User: How does a small protein grip a surface made largely of glycines, prolines and acidic side chains? The target is a fimbrial protein from Gammaproteobacteria, and the design is a 78-residue minibinder.

Target: MKLKNKFIVAVLTTAAATSFAYAAGEQGQGSGKVQFHGYIIDAPCSLVSQDPIKVEFGQISRKVLQASNNTGESSVQAFDIELADCTFDELRQDDQQKDIPGEYVGDKVTVTFTYGAAIVGEDTNGDPIVSDMVGLDGKGATGAGVVIASNNTIVKNGVPLPPQKLQTGPNTLGFSSYVKGLGIADTGTTPSIKTGEFYATANFTLSYQ

Starting binder: MKAEILSVTPYVTKKGRNVNVVLVQIYDEDEGKIVSAYVHIYEDPDGDDIHIAIVTYEGYNVKAVKKGDDFFASVERA

Structure prediction before any mutation:
């Protein structure tokens, strides 16, 4: 099968729900439905991570984030994107149109994260300065954001990561994350970093090459 | 050539101005480029329903529009 950067989304709904509850329904002892939902797609891998992937930071001391003028960092929490059943059947060709052993069409994946970025201040024109951190949802804790990293490189909003080589079968795309103070100065005795519960959400998109 | 909005982040400046920070991804098929730019849409308190911002970034004029609660983006070469 040749994978040439095409993605065809096919949604199949197998409708087995022709109603027939005749004789059995007369007993009146219960009936119901089971609904099955999913997607059949043109991609070399199945995405099998839970949606959403959850990363738990537990309780982070505000003092940790306040270090270094409110730029302190939490401990790192790793997370993975899990791919299954990766299948490649067409070898990639070099510039001389010869097959390259061990390299297949579609065997590289690019991950792109997108998110509402945390704003760390205003420039000299009064315009927002946008960080490379996932913004907190603002339900409690403020003054911090979440950094995502891949191979020691900070993930930038909307910027595709370098392609990662895939193997036939299962593959794991590993990332790390941590909470970091935004570096916003305190106002008098009022801390810029406020305690509370937080959520932060990033979307990811996979592109196979 | 196409533009796609990847995120919108509302923010209130220190001077009390409402701004929408819009991340726009530009797909330039003729040059084989993908470029991302932030565009800042300021909202006036005068109740105008349409707000527009244009920024020149890496040789592109990137336009973002807020109409009511909807956002739109477009791009052309600078």
């Amino acid at each position: 099968m040749k994978l040439k950067n095409k993605f065809i989304v096919a949604v199949l709904t197998t409708a087995a729900a022709t109603s027939f509850a005749y004789a059995a329904g007369e007993q009146g002892q219960g009936s119901g439905k089971v609904q099955f939902h999913g997607y059949i797609i043109d991609a070399p891998c199945s995405l099998v991570s839970q949606d959403p992937i959850k990363v738990e930071f537990g309780q982070i001391s505000r003092k940790v984030l306040q270090a270094s003028n409110n730029t302190g960092e939490s401990s790192v929490q790793a997370f993975d994107i899990e791919l299954a059943d990766c299948t490649f059947d067409e070898l990639r060709q070099d510039d001389q149109q010869k097959d390259i052993p061990g390299e297949y069409v579609g065997d590289k994946v690019t991950v792109t994260f997108t998110y509402g970025a945390a704003i760390v201040g205003e420039d000299t024109n009064g315009d927002p300065i946008v960080s490379d951190m996932v913004g907190l949802d603002g339900k409690g804790a403020t003054g911090a954001g979440v950094v995502i990293a891949s191979n020691n490189t900070i993930v930038k909003n909307g910027v595709p990561l370098p392609p990662q080589k895939l193997q036939t079968g299962p593959n794991t795309l590993g990332f790390s994350s941590y909470v970091k103070g935004l570096g916003i100065a305190d106002t008098g005795t009022t801390p810029s970093i406020k305690t509370g519960e937080f959520y932060a959400t990033a979307n990811f998109t996979l592109s196979y090459q | 050539m196409k533009a796609e909005i990847l995120s919108v982040t509302p923010y209130v400046t220190k001077k009390g101005r409402n701004v929408n920070v819009v991340l726009v991804q530009i797909y330039d098929e003729d040059e084989g480029k993908i470029v991302s730019a932030y565009v800042h849409i300021y909202e006036d308190p005068d109740g105008d329903d349409i707000h527009i911002a244009i920024v020149t970034y890496e040789g592109y004029n990137v336009k973002a529009v807020k109409k009511g609660d909807d956002f739109f983006a477009s791009v052309e070469r600078a």

Model: The site's strands and loops place small nonpolar patches beside carboxylates and exposed backbone, so a binder must balance packing against the cost of stripping water from polar groups. All structures and binding effects here are computed, not measured. Substitutions are in the binder, and residues numbered above 100 belong to the target. Each trial is compared with the baseline, the best design so far.

User: Suppose we introduce H40F. What happens to binding?

Model: Predicted binding increases, and H40F enters the baseline. His40, on binder strand 3, rests against target Pro128 alone, while Phe40 also reaches Asp127 and Val130. A nonpolar ring probably suits the proline and valine better than a polar imidazole does.

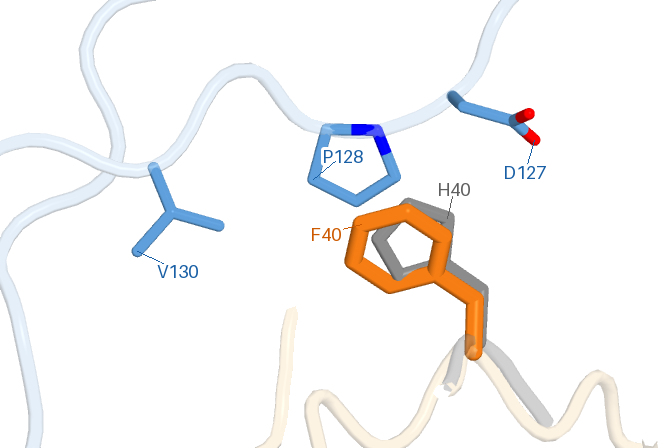
H40F with target Asp127, Pro128 and Val130, showing the old side chain in gray, the new in orange and target residues in blue. The close-ups each come from a single predicted structure, whose polar contacts are dashed; the text counts only contacts that most of the models share.

User: Quick check on S7D: gain, loss, or wash?

Model: A predicted gain, so it is kept. Ser7, on strand 1, hydrogen-bonds to the backbone of target Tyr115, whereas Asp7 only grazes Tyr115 and Gly116. These contacts do not explain the improvement.

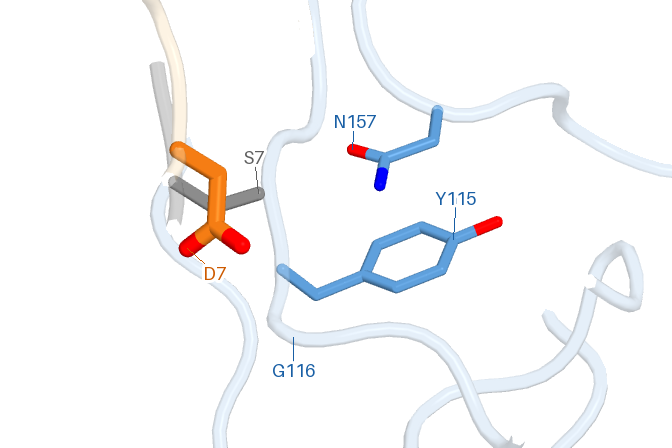
S7D with target Tyr115, Gly116 and Asn157.

User: Would one expect I34V to bind less well than the baseline?

Model: No, comparable binding is expected, and the baseline stands. Both side chains lie against target Pro160 from strand 3, so isoleucine's extra carbon seems to add little.

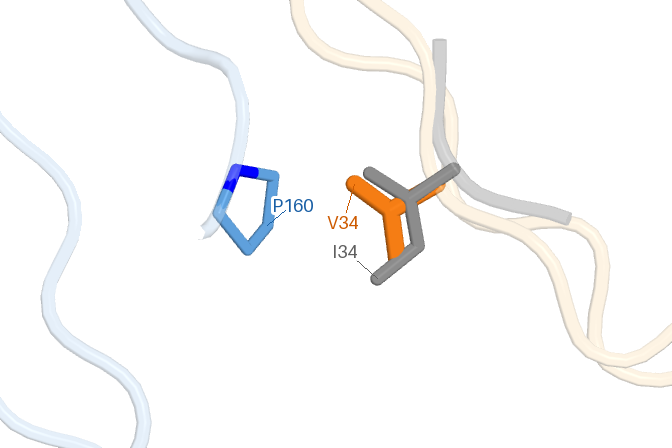
I34V with target Pro160.

User: Can D7F/Y11V/K14Y out-bind the baseline?

Model: No, it is predicted to fall far short. In the baseline, Tyr11 on strand 1 covers target Ile119, Glu122 and Pro128, and both Tyr11 and the backbone of loop residue Lys14 hydrogen-bond to Glu122. The variant cannot be placed reliably on the target. Losing the tyrosine is a plausible cause, but the three effects cannot be separated.

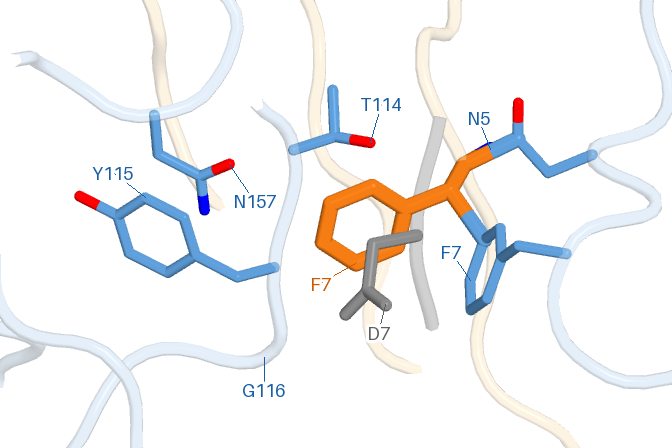
D7F with target residues including Thr114, Tyr115 and Gly116.

User: What happens to binding with F40H/A73V?

Model: Predicted binding drops sharply. His40 keeps target Pro128 but gives up Asp127 and Val130, and a new contact between binder Val19 and Pro128 does not compensate. Position 73, on strand 6, has no lasting target contact either way. The reversal at 40 fits the first trial, though Val73 may contribute.

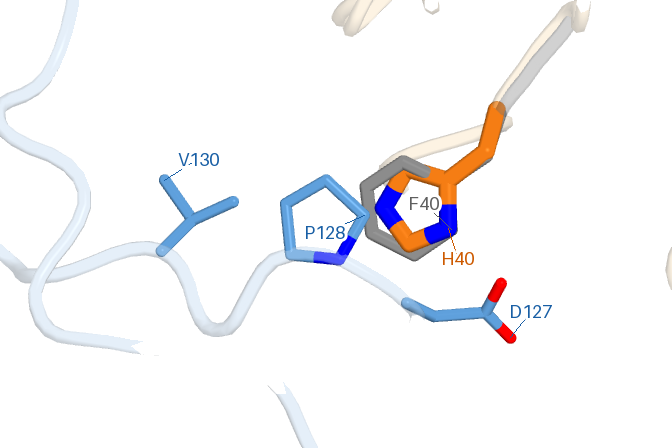
F40H with target Asp127, Pro128 and Val130.

User: T13S/F40Y: gain, loss, or wash?

Model: A large predicted loss. Thr13, on strand 1, sits against target Glu122, which serine hardly reaches. Tyr40 retains the ring's contacts and adds a hydrogen bond to the Pro128 backbone, while binder Val19 also meets Pro128. Lost packing at 13 or the cost of burying a hydroxyl at 40 might outweigh those additions.

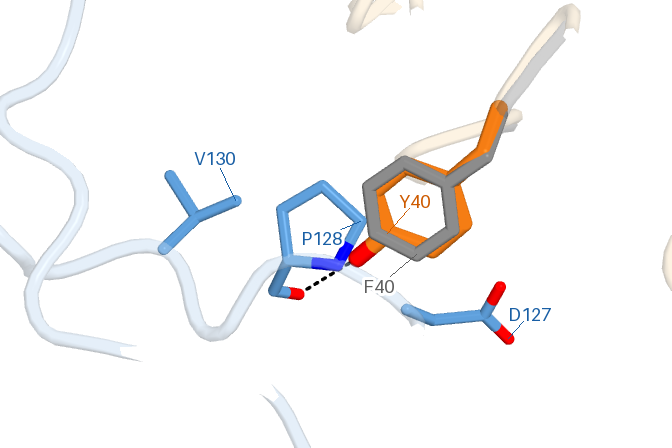
F40Y with target Asp127, Pro128 and Val130.

User: Would one anticipate weaker binding from D7S/F40P/V65K?

Model: Yes, much weaker binding is predicted. Ser7 regains its bond to target Tyr115 and binder Val19 meets Pro128, but Pro40 only brushes Pro128. Position 65, on strand 5, makes no stable target contact before or after. Proline removes the aromatic ring and tends to disrupt strands, making it the likeliest cause, though an unproven one.

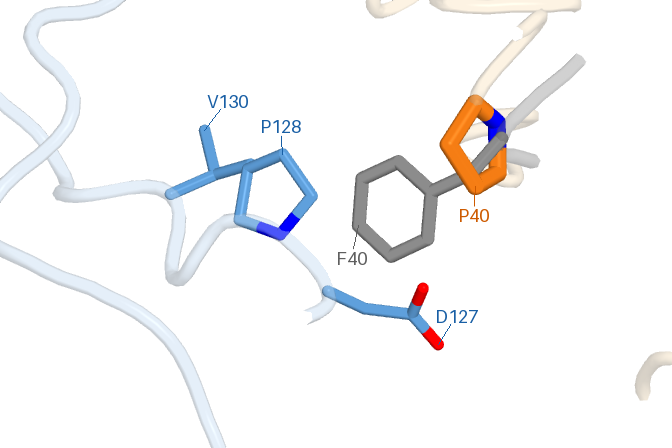
F40P with target Asp127, Pro128 and Val130.

User: Can I34V/S36A out-bind the baseline?

Model: Yes, it is predicted to, and both substitutions carry forward. Val34 keeps the contact with target Pro160. Along strand 3, Ala36 trades serine's hydrogen bond to the Gly158 backbone for packing against that glycine. Since I34V alone ties, S36A probably supplies the gain, perhaps because a methyl group is cheaper to bury than a hydroxyl.

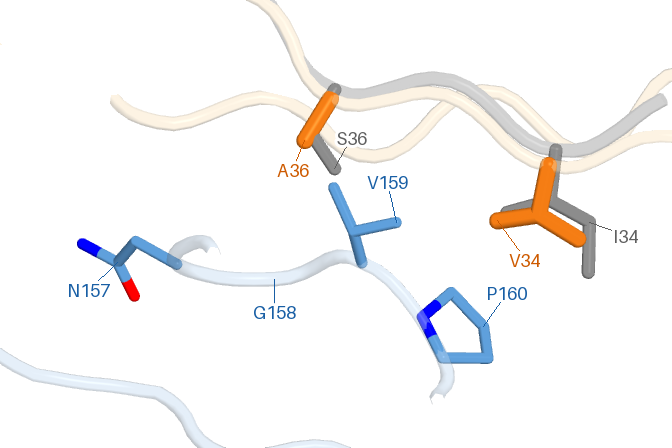
I34V/S36A with target Asn157, Gly158, Val159 and Pro160.

User: Suppose we introduce D7S/T13M. What happens?

Model: Computed binding decreases greatly. Asp7 skims target Thr114, Tyr115 and Gly116, while Ser7 skims only Tyr115. Met13 extends beyond Glu122 to Asp127 and Pro128, and binder Tyr11 loses its own contact with Pro128. Methionine may crowd the tyrosine, although serine also ranks below aspartate in the second trial.

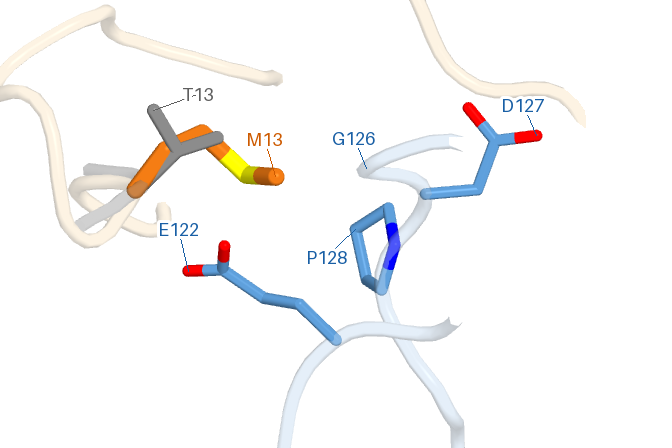
T13M with target Glu122, Gly126, Asp127 and Pro128.

User: Quick check on V34I: gain, loss, or wash?

Model: A predicted wash, so Val34 stays. Either residue touches target Pro160, which supports crediting Ala36 for the earlier gain.

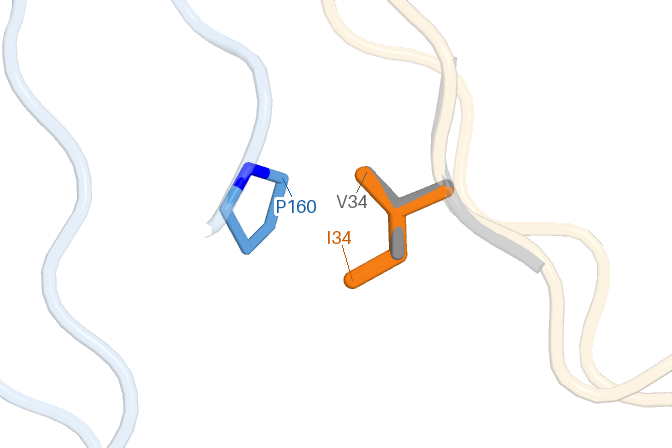
V34I with target Pro160.

User: Would one expect A36Y to bind less well?

Model: Yes, weaker binding is expected. Tyr36 reaches target Val159 as well as Gly158, and binder Thr9 picks up Gly116. However, binder Gln25 loses its hydrogen bond to the Gly158 backbone, and Val34 leaves Pro160. The bulky ring may wedge this loop away from the binder.

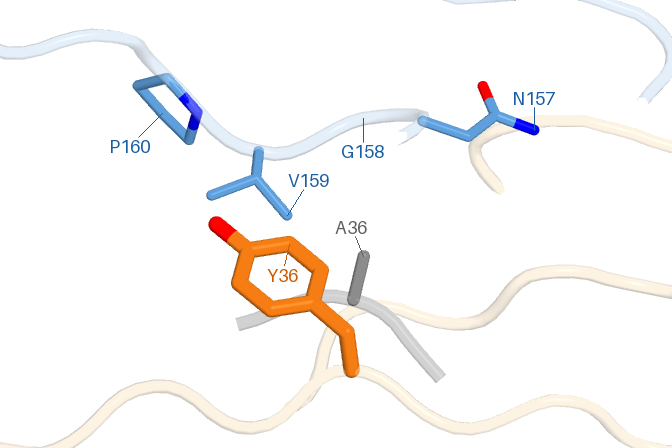
A36Y with target Asn157, Gly158, Val159 and Pro160.

User: Can D7N/Y27T/I54Y out-bind the baseline?

Model: Yes, in the predictions it can, and all three are kept. Asn7 settles against target Tyr115, which Asp7 only grazes, so a neutral amide may fit more closely. Positions 27 and 54, on strands 2 and 4, lack persistent target contacts in either form. They could act through the fold, so no single substitution gets the credit.

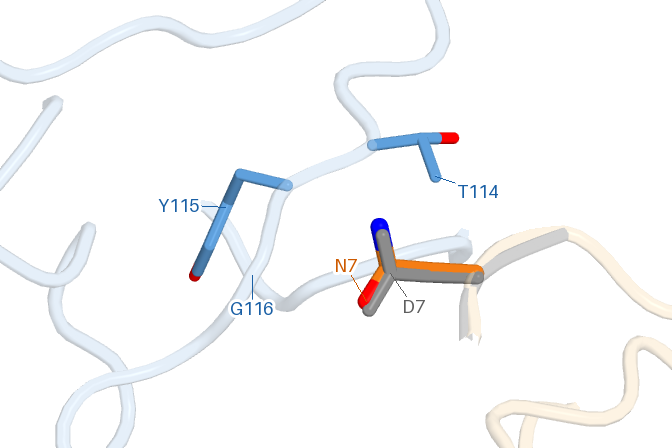
D7N with target Thr114, Tyr115 and Gly116.

User: What does V21A/L23I/A36L do to binding?

Model: Predicted binding falls steeply. In the baseline, Val21 and Leu23 on strand 2 meet target Pro128 and Asn157 respectively, and Ala36 meets Gly158. The variant has no dependable bound model. Crowding by Leu36 would echo A36Y, but the smaller Ala21 or the differently branched Ile23 could also matter.

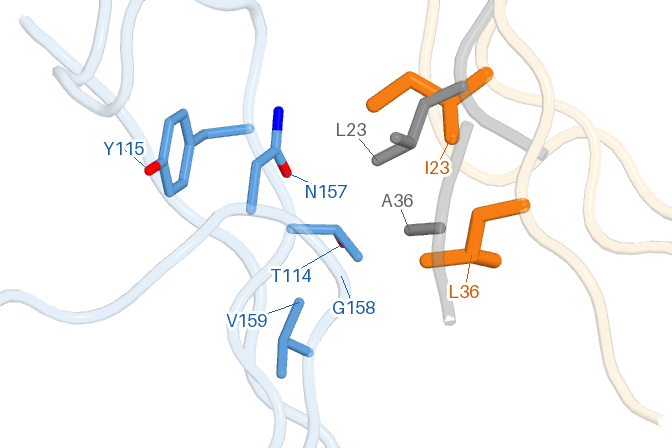
L23I/A36L with target residues including Asn157, Gly158 and Val159.

User: Is Y11L a gain, a loss, or a wash?

Model: A predicted loss. Leucine preserves packing with target Ile119 and Pro128 but loses both the contact and the hydrogen bond with Glu122. Binder Thr13 also leaves Glu122. Tyrosine seems to suit this mixed patch by offering a ring to the nonpolar residues and a hydroxyl to the carboxylate.

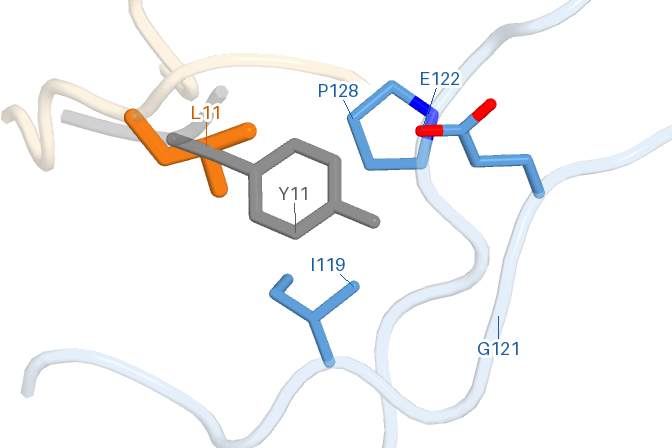
Y11L with target Ile119, Gly121, Glu122 and Pro128.

User: Would one anticipate weaker binding from N7R?

Model: Yes, the modelled binding is weaker. Arg7 keeps target Tyr115 and adds Gly116, but binder Val21 loses Pro128. Accommodating the long, charged side chain may shift the binder off that proline.

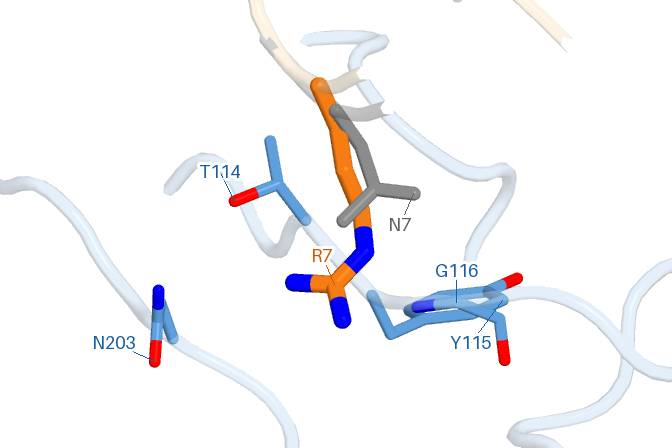
N7R with target residues including Thr114, Tyr115 and Gly116.

User: Can Y11R/Q25S out-bind the baseline?

Model: No, its predicted binding is far weaker. Arg11 retains only target Ile119, with no salt bridge to Glu122 despite its charge. On strand 2, Ser25 loses glutamine's hydrogen bond to the Gly158 backbone, presumably for lack of reach. Both losses may contribute.

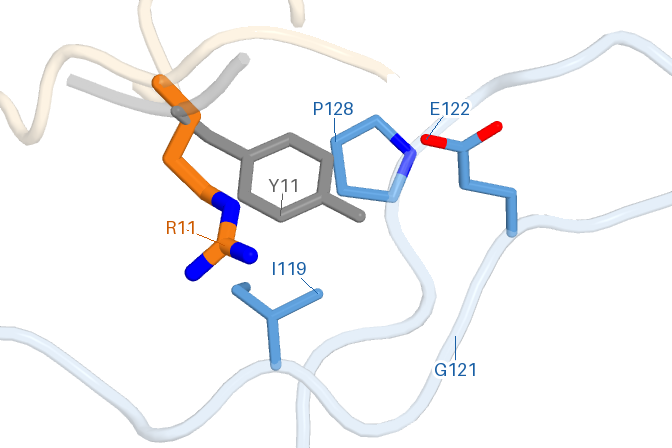
Y11R with target Ile119, Gly121, Glu122 and Pro128.

User: Suppose we introduce V34Y. What happens to binding?

Model: Predicted binding decreases. Tyr34 contacts target Pro160 as valine does, so the contacts leave the decline unexplained.

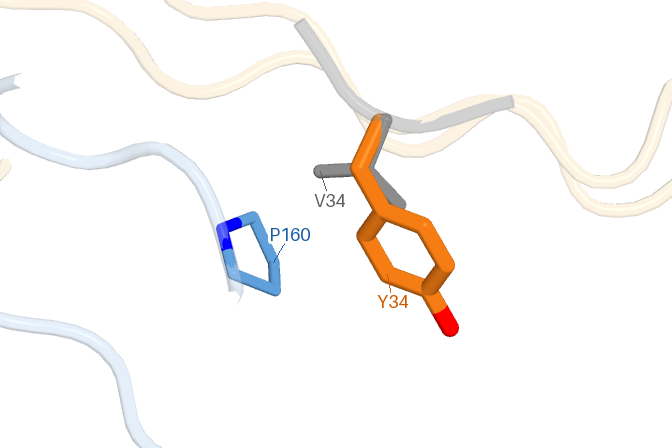
V34Y with target Pro160.

User: Which design ranks highest overall?

Model: The S7N/Y27T/I34V/S36A/H40F/I54Y variant does. It is predicted to bind far better than the start, with a confidently modelled interface.

Final binder: MKAEILNVTPYVTKKGRNVNVVLVQITDEDEGKVVAAYVFIYEDPDGDDIHIAYVTYEGYNVKAVKKGDDFFASVERA

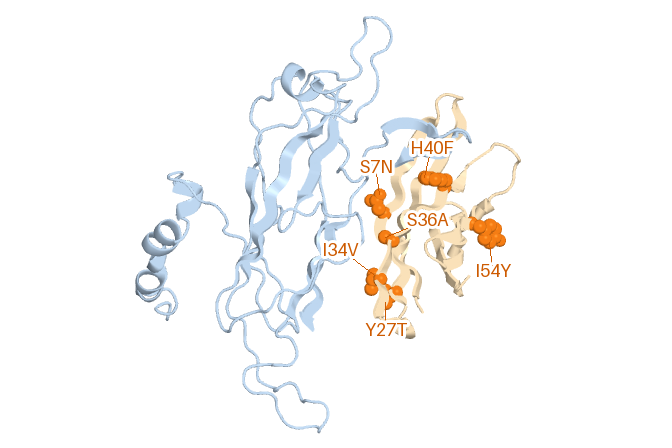
The final complex, with the target pale blue, the binder pale orange and side chains that differ from the start as orange spheres.

User: What does this target want from a binder?

Model: The predictions favor phenylalanine at binder position 40 against target Asp127, Pro128 and Val130, tyrosine at 11 spanning Ile119, Glu122 and Pro128, and a small alanine at 36 against Gly158. Valine and isoleucine serve about equally at 34 beside Pro160. At 7, aspartate outranks serine and asparagine outranks arginine, though asparagine's advantage over aspartate is never isolated.

The modelled interface also has binder Thr13 and Lys14 at target Glu122, Val21 at Pro128, Leu23 at Asn157 and Gln25 bonded to Gly158, all varied only in combination. Binder Leu6 packing and the hydrogen bonds from Tyr38 and Tyr42 are present but untested.

The predictions disfavor tyrosine at 34 or 36, leucine at 11 and histidine at 40, and combinations with tyrosine or proline at 40 also fare badly. Overall, they favor a close fit that preserves neighboring contacts over simply adding bulk or hydrogen bonds.